# Designing a nanobody against arsenate reductase

Target, arsenate reductase: MEIWLNPACSKCRSAVDLLNEAGAEYTVRRYLEQPPTAAELREVLSRLGLEPWDITRTQEPEAAELGIGGWERTDATRERWIEALAERPRLIQRPIITADDGTALVGRSEEAVREAVARSGRDDR

Starting nanobody (both chains are numbered sequentially): EVQLVESGGGVVQPGGSLRLSCVASRIVSRLKAVAWYRQTPGNQRDWLATILLKGRAFYADSVKGRFTVSRDNAKNTVYLQMNSLRPEDTALYYCRDHERGYWGQGTLVTVSS

Folding the sequences together gives this model.
């Protein structure tokens, strides 16, 4: 299990607390210090089953600078969105948890974090 | 309320094959990511394989090359093809839809001579 996080983010701290309480084993990626490449973003989006605009923080000042909230959301524009996230990692929604079964999810709720743990096959009944 | 139903379990000799099926208990929206697990008594469930909506698959190292997960979206069904079965594969087998998060009753696979 890997978690992409920003330590300053309250949702990231909450997710880590829940993972620790569940006794989960995980690695941390501080994606602002170690930005994901476009290739890594394509990979994680495939594991999420999401599009790049689904994980873009359009309320960020950098989103306003790009006007990214107004971009078309189509197959033709997908790579432009991915490149923007790679160049401006503050736009990436966090935390992102890659579960042990190879899938990923956005860990912004207790339910989402518990689901990430459940995907290992561990029973939290 | 929807449940996934596992079927296709049975008794097979070592080296044999089985195909398990995973289907919704009633008509529902298309299954998205589906994963297979197995469990022996007194142990946690072990993850085996996952298939995404578009057919991309992931496998645990313990079953790579022997098990194949597949899907038929027209039938809203996911399969686990198990080849070269060993006595260690004896377990209760479950499928799980990540969106719904429910566990079914499972289907029993017994590998013995």
């Amino acid at each position: 299990m890997e978690i992409w996080l920003n330590p300053a983010c309250s949702k990231c701290r909450s997710a880590v607390d829940l993972l620790n309480e569940a006794g989960a084993e995980y690695t941390v990626r501080r994606y602002l210090e170690q930005p994901p490449t476009a290739a890594e973003l394509r990979e994680v989006l495939s594991r999420l089953g999401l599009e790049p605009w689904d994980i873009t923080r359009t309320q960020e000042p950098e989103a306003a600078e790009l006007g990214i909230g107004g971009w078309e959301r189509t197959d033709a524009t997908r790579e432009r969105w991915i490149e923007a996230l790679a160049e401006r990692p503050r736009l990436i929604q966090r935390p992102i948890i890659t579960a042990d079964d190879g899938t990923a999810l956005v860990g912004r709720s207790e339910e989402a974090v518990r689901e990430a743990v459940a995907r290992s096959g561990r029973d939290d009944r | 309320e929807v449940q996934l139903v596992e079927s296709g379990g049975g008794v097979v000799q070592p080296g044999g094959s089985l195909r398990l099926s995973c289907v919704a208990s009633r008509i529902v929206s298309r299954l998205k990511a589906v994963a297979w697990y197995r469990q022996t008594p007194g142990n946690q469930r072990d993850w085996l394989a996952t298939i995404l909506l578009k057919g991309r698959a992931f496998y645990a190292d313990s079953v790579k090359g022997r098990f194949t997960v597949s899907r038929d979206n027209a039938k809203n069904t996911v399969y686990l093809q198990m080849n070269s079965l060993r006595p260690e594969d004896t377990a209760l087998y479950y499928c799980r839809d990540h969106e719904r998060g429910y566990w079914g009753q499972g289907t029993l696979v017994t590998v013995s001579s």

Every structure and outcome here is a computed prediction, not an experimental result.

## Step 1

Is changing the binder's Arg96 to Ser a help, a hindrance, or neither for binding?

Prediction: A large hindrance.

In the starting design, Arg96 of CDR3 forms a salt bridge with Glu115 on a target helix, despite the like charge of target Arg119 nearby. Serine is short and neutral, and the variant has no reliable pose, probably because that bridge is gone. The starting design remains the template, the best design so far on which each substitution is made.

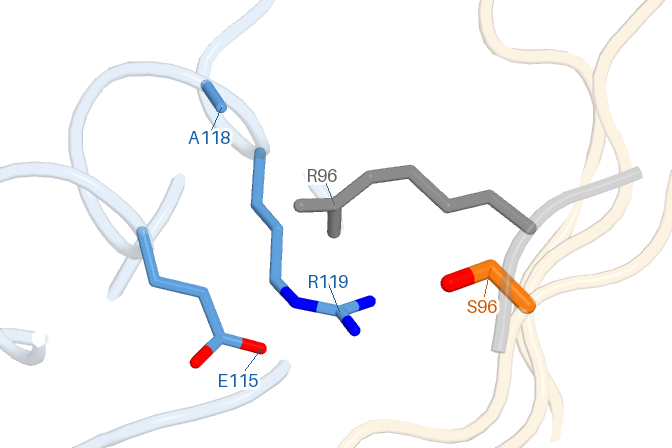
Arg96 to Ser near Glu115 and Arg119, with the old side chain gray, the new one orange and target residues blue. Here and below, any dashes link polar atoms that lie close in one sampled model; a bond that most other predictions lack is treated as absent in the text.

## Step 2

Is the effect of Phe58 to Gly on affinity positive, negative, or null?

Prediction: Strongly negative.

The binder's Phe58, in CDR2, rests against target Arg47 and Gly102. Glycine removes the whole ring, likely leaving a gap between them, and no convincing complex emerges. The template is unchanged.

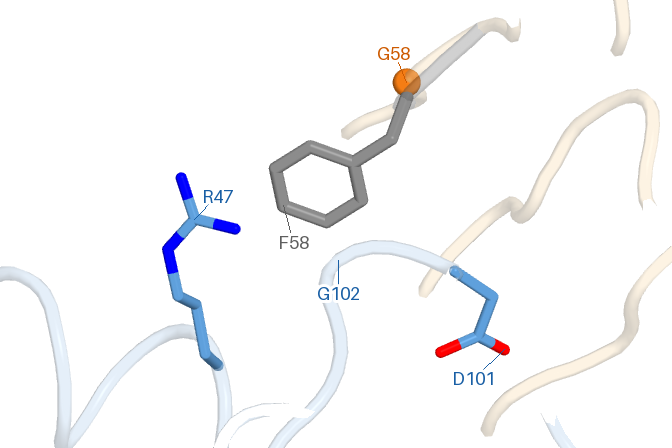
Phe58 to Gly, overlaid on the template pose, near target Arg47, Asp101 and Gly102.

## Step 3

Does Glu99 to Asn give tighter, looser, or the same binding?

Prediction: Much looser.

The binder's Glu99, in CDR3, has no consistent contact with the target, yet the asparagine variant cannot be placed with confidence. The contacts do not explain this loss. Glutamate stays.

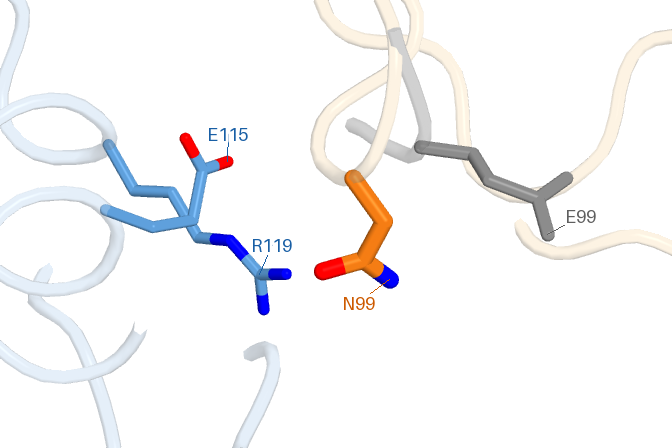
Glu99 to Asn, overlaid on the template pose, with target Glu115 and Arg119.

## Step 4

If we introduce Thr50 to Met, does binding go down?

Prediction: Yes, it drops sharply.

The binder's Thr50, in CDR2, hydrogen bonds to both the side chain and the backbone of Asp101 in a target loop. Methionine is longer and has no hydroxyl, so it plausibly fits this polar spot badly. Its pose is uncertain, and threonine is kept.

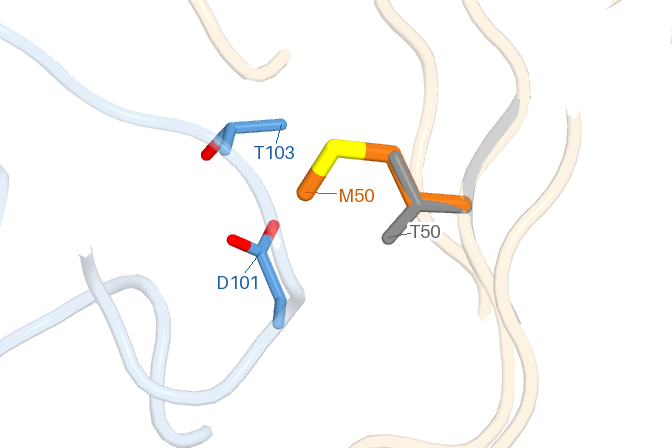
Thr50 to Met, overlaid on the template pose, near target Asp101 and Thr103.

## Step 5

What is the verdict on Arg56 to Tyr: a help, a hindrance, or neither?

Prediction: A major hindrance.

The binder's Arg56, in CDR2, faces a target helix, forming a salt bridge with Glu43 and a hydrogen bond with Ser46 while lying close to the positive Arg47. With tyrosine, no dependable pose is found. A stiff ring may be unable to reach polar partners as a flexible chain does. The template stands.

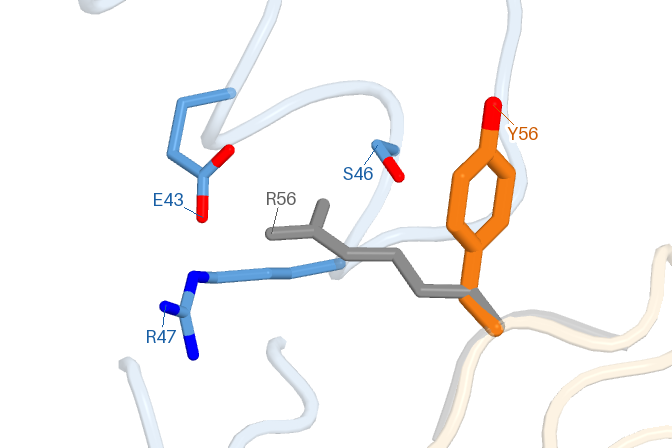
Arg56 to Tyr, overlaid on the template pose, beside target Glu43, Ser46 and Arg47.

## Step 6

Does Phe58 to Tyr have a positive, negative, or null effect on affinity?

Prediction: Negative, by a wide margin.

Tyrosine keeps the ring that the binder lays against target Arg47 and Gly102 and adds only a hydroxyl, yet the placement becomes unreliable. The site may have no room for the extra oxygen, or no way to satisfy it. Phenylalanine stays.

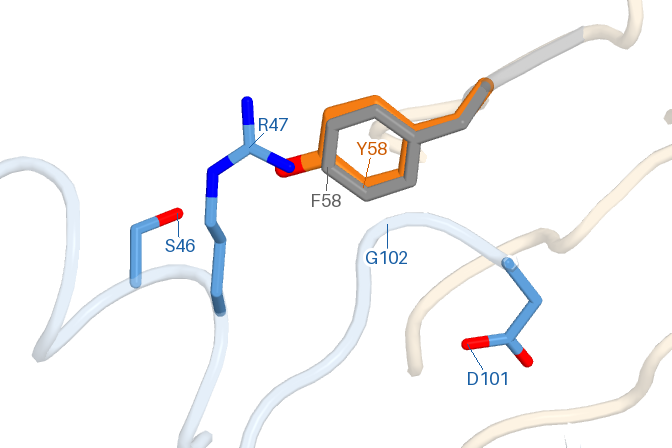
Phe58 to Tyr, overlaid on the template pose, among target Ser46, Arg47, Asp101 and Gly102.

## Step 7

Give a verdict on Thr50 to Tyr: tighter, looser, or the same binding?

Prediction: Far looser.

Tyrosine has a hydroxyl, but carries it on a large ring, much farther from the binder's backbone. It probably cannot reproduce threonine's close hydrogen bonds to target Asp101. The variant lacks a credible pose and is set aside.

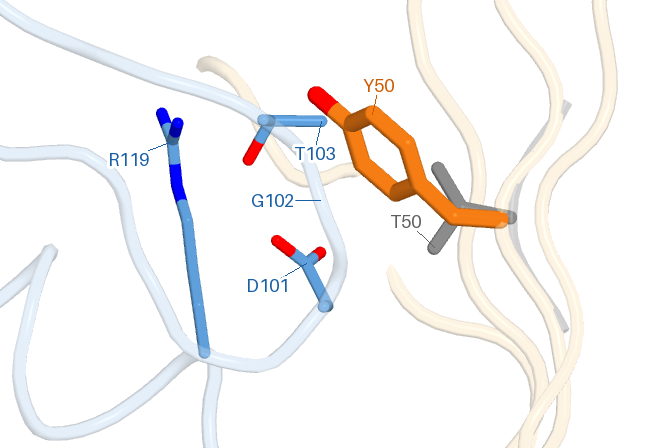
Thr50 to Tyr, overlaid on the template pose, near target Asp101, Gly102 and Thr103.

## Step 8

With Arg96 to Asn, does binding go down?

Prediction: Yes, steeply.

Asparagine can form hydrogen bonds, but has neither the reach nor the charge with which the binder's arginine pairs with target Glu115. As with serine, the complex is left undefined, suggesting that polarity alone is not enough. Arginine is retained.

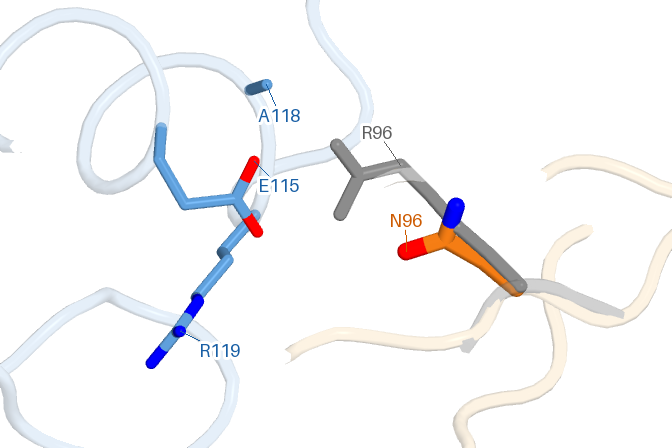
Arg96 to Asn, overlaid on the template pose, near target Glu115 and Arg119.

## Step 9

Would Ala35 to Ile help binding, hinder it, or do neither?

Prediction: Neither, really.

The binder's Ala35, in CDR1, only grazes target Asp101. The larger isoleucine packs against target Thr103, and the pose shifts. Binder His98 gives up its hydrogen bond to Asp101 and its packing on Arg119. It instead hydrogen bonds to Arg119 and to the backbones of target Arg47 and Ala104. Gains and losses appear to cancel, and the template keeps alanine.

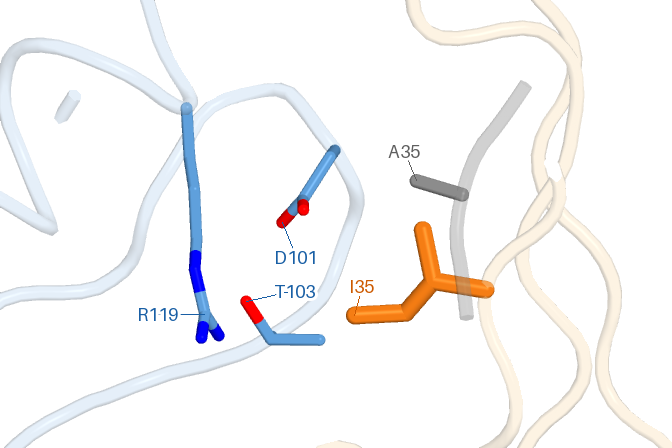
Ala35 to Ile, with target Asp101, Thr103 and Arg119.

## Step 10

Is the combined effect of Arg56 to Gln and His98 to Ile positive, negative, or null?

Prediction: Positive.

In the binder's CDR2, Gln56 replaces the salt bridge to target Glu43 with a hydrogen bond. It loses the bond to Ser46, but no longer puts a positive charge beside Arg47.

In CDR3, His98 hydrogen bonds to target Asp101 and packs on Thr103 and Arg119. Ile98 keeps the packing on Thr103, a strand residue, and its backbone hydrogen bonds to Arg119. Reduced repulsion or a better nonpolar fit could account for the gain, but neither substitution is tested alone. The double variant becomes the template.

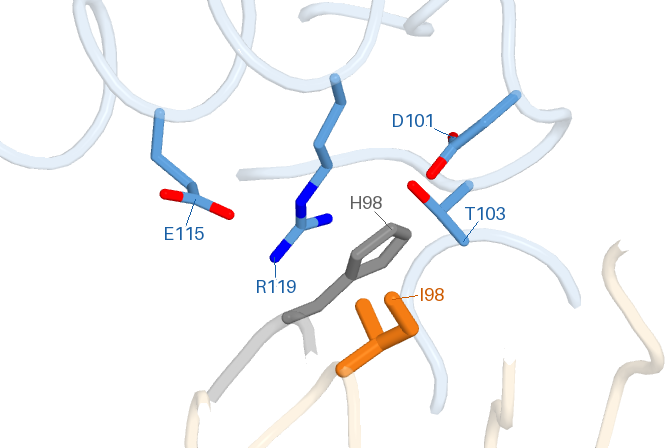
His98 to Ile, near target Asp101, Thr103, Glu115 and Arg119.

## Step 11

Does Ile98 to Val make binding tighter, looser, or the same?

Prediction: Tighter.

Valine is also branched and nonpolar, but one carbon smaller. The binder's Val98 keeps the packing on target Thr103 and the backbone hydrogen bond to Arg119, and now packs against Arg119 too. Elsewhere, binder Lys32 stops packing on target Gly49. The smaller side chain seems to nest better between Thr103 and Arg119. This design is the new template, carrying Gln56 and Val98.

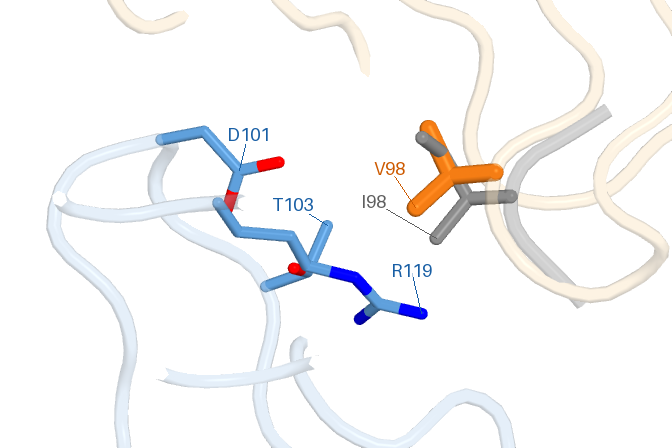
Ile98 to Val, near target Asp101, Thr103 and Arg119.

## Step 12

If we introduce Leu52 to Pro together with Val98 to Ala, does binding go down?

Prediction: Yes, it falls a long way.

The binder's Leu52, in CDR2, lies against target Ser46 and Arg47. Proline could distort that loop, while alanine offers less surface than valine to target Thr103 and Arg119. No trustworthy pose remains, and either change could be responsible. Neither is adopted.

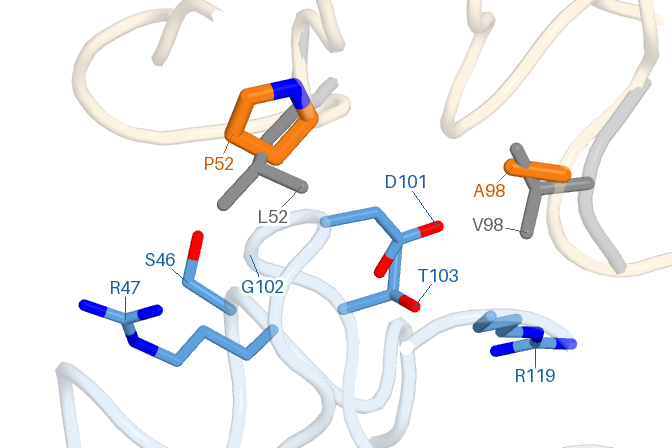
Val98 to Ala and Leu52 to Pro, overlaid on the template pose, with target Ser46, Arg47, Thr103 and Arg119.

## Step 13

Are Leu52 to Val and Val98 to Trp together a help, a hindrance, or neither?

Prediction: A severe hindrance.

Valine at binder position 52 may fall short of target Ser46 and Arg47, while tryptophan at 98 may crowd Thr103 and Arg119. The variant has no well-defined placement, and the two effects cannot be separated. The template keeps Leu52 and Val98.

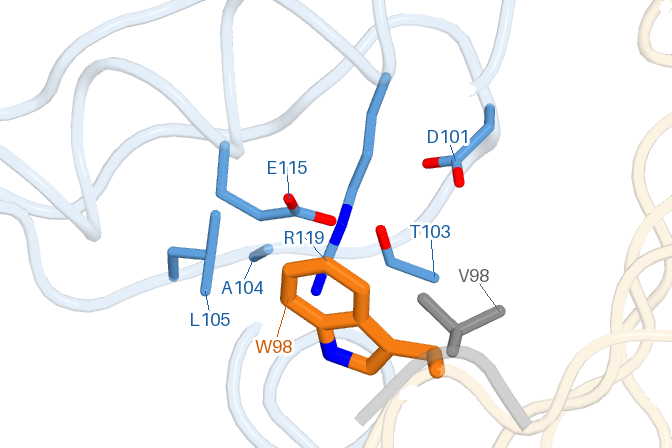
Val98 to Trp, overlaid on the template pose, near target Thr103, Leu105, Glu115 and Arg119.

## Step 14

Is the effect of Phe58 to Asn positive, negative, or null?

Prediction: Heavily negative.

A small polar amide replaces the binder's ring against target Arg47 and Gly102, and the pose is again in doubt. Taken with glycine and tyrosine, this suggests the site needs a broad nonpolar face of a particular size. The substitution is dropped.

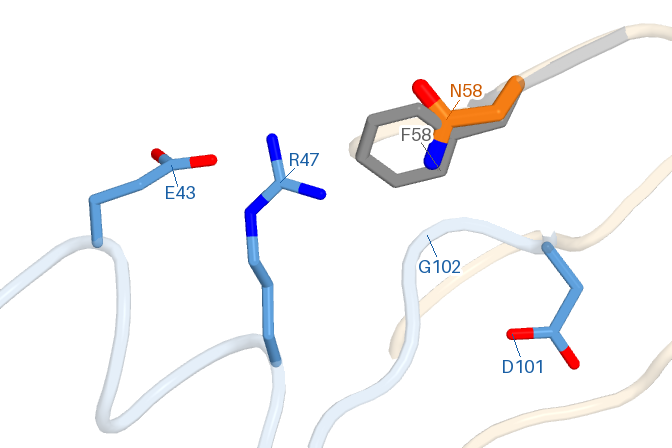
Phe58 to Asn, overlaid on the template pose, near target Arg47, Asp101 and Gly102.

## Step 15

Tighter, looser, or the same: what does Thr50 to Asn do to binding?

Prediction: Much looser.

In this template, the binder's Thr50 hydrogen bonds to the backbone of target Asp101. Asparagine is polar and only a little larger, but yields no secure pose. Threonine's exact shape and hydroxyl position probably matter, and it stays.

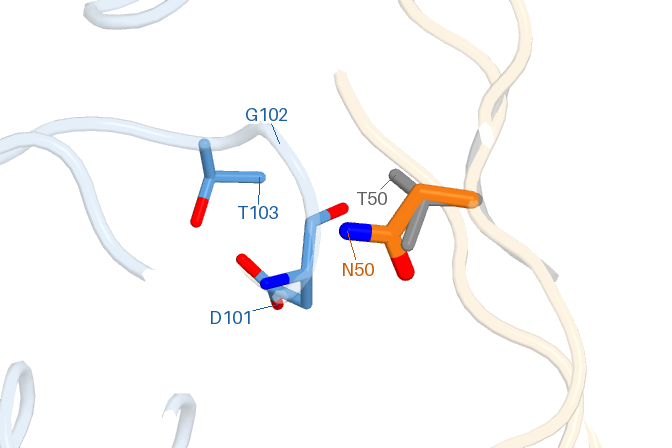
Thr50 to Asn, overlaid on the template pose, beside target Asp101, Gly102 and Thr103.

## Step 16

With both Phe58 to Glu and Arg96 to Lys, does binding go down?

Prediction: Yes, greatly.

Glutamate at binder position 58 could in principle pair with target Arg47, but it gives up the ring's packing. Lysine at 96 keeps a positive charge for target Glu115, with a different reach and head group. The pair gives no reliable complex and is not kept. Since other changes to Phe58 are costly alone, this says little about lysine.

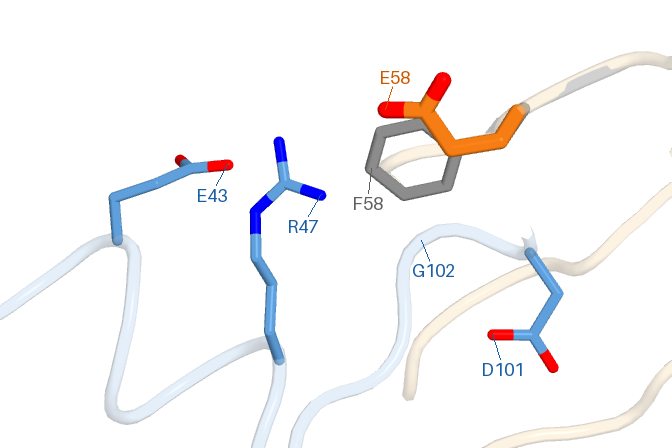
Phe58 to Glu, overlaid on the template pose, near target Glu43, Arg47, Asp101 and Gly102.

## Step 17

Is Gln56 to Glu a help, a hindrance, or neither?

Prediction: A large hindrance.

The binder's Gln56 hydrogen bonds to target Glu43. Glutamate has almost the same shape, but swaps the donor amide for a negative charge facing another. That repulsion likely outweighs any attraction to target Arg47, and no convincing pose is found. Glutamine remains.

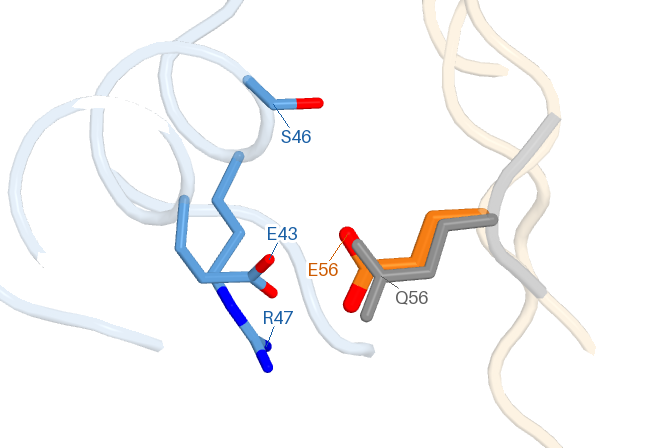
Gln56 to Glu, overlaid on the template pose, beside target Glu43, Ser46 and Arg47.

## Step 18

Is the effect of Leu52 to Arg on affinity positive, negative, or null?

Prediction: Strongly negative.

The binder's Leu52 packs against target Ser46 and Arg47, where a long, positive side chain would plausibly be repelled. The variant adopts a different pose, with Arg52 hydrogen bonding to the backbone of target Ala22 and resting on Asp124. These contacts apparently do not make up for the original fit, and the template is unchanged.

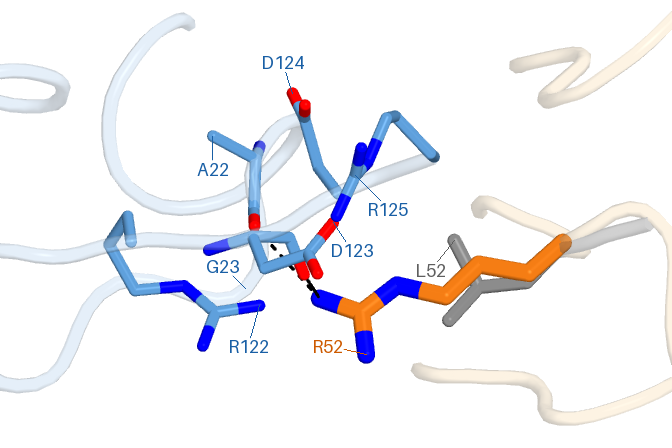
Leu52 to Arg, with the old binder overlaid on the new pose, near target Ala22, Asp123 and Asp124.

## The final design

The best design overall comes from step 11 and differs from the start by Arg56 to Gln and His98 to Val. It is predicted to bind better than the starting nanobody, with moderate confidence in the modelled interface.

Final sequence: EVQLVESGGGVVQPGGSLRLSCVASRIVSRLKAVAWYRQTPGNQRDWLATILLKGQAFYADSVKGRFTVSRDNAKNTVYLQMNSLRPEDTALYYCRDVERGYWGQGTLVTVSS

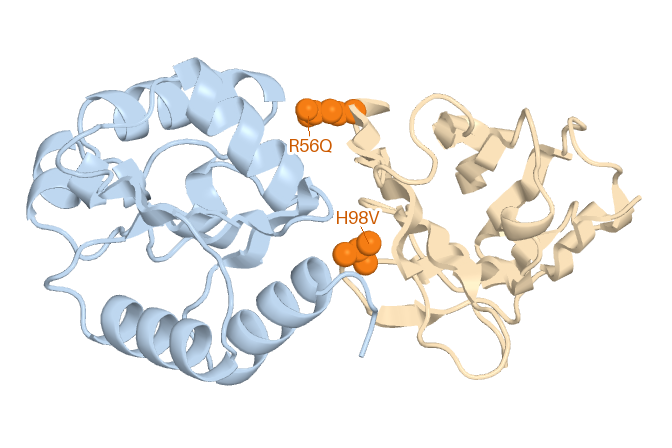
The final complex, with the target pale blue, the binder pale orange and the side chains that differ from the start as orange spheres.

## What this target wants from a binder

Along the target helix bearing Glu43, Ser46 and Arg47, the predictions favor nonpolar packing from binder Leu52 and Phe58, with a flexible hydrogen bond donor at 56. Glutamine serves there in the best design, though its own contribution is not isolated.

At the target's Asp101 loop, they favor the small hydroxyl side chain of binder Thr50. Framework Trp47 also packs here, and binder Lys32 hydrogen bonds to the backbone of target Gly49, but neither is varied.

Near target Glu115, they favor the long, positive Arg96. Between target Thr103 and Arg119, they favor a compact, branched nonpolar residue at binder position 98, with valine ahead of isoleucine.

The predictions argue against replacing Phe58, even with tyrosine, and against larger residues at 50, short neutral ones at 96, tyrosine or glutamate at 56, and arginine at 52. They also favor keeping Glu99 over asparagine, although it makes no lasting contact with the target.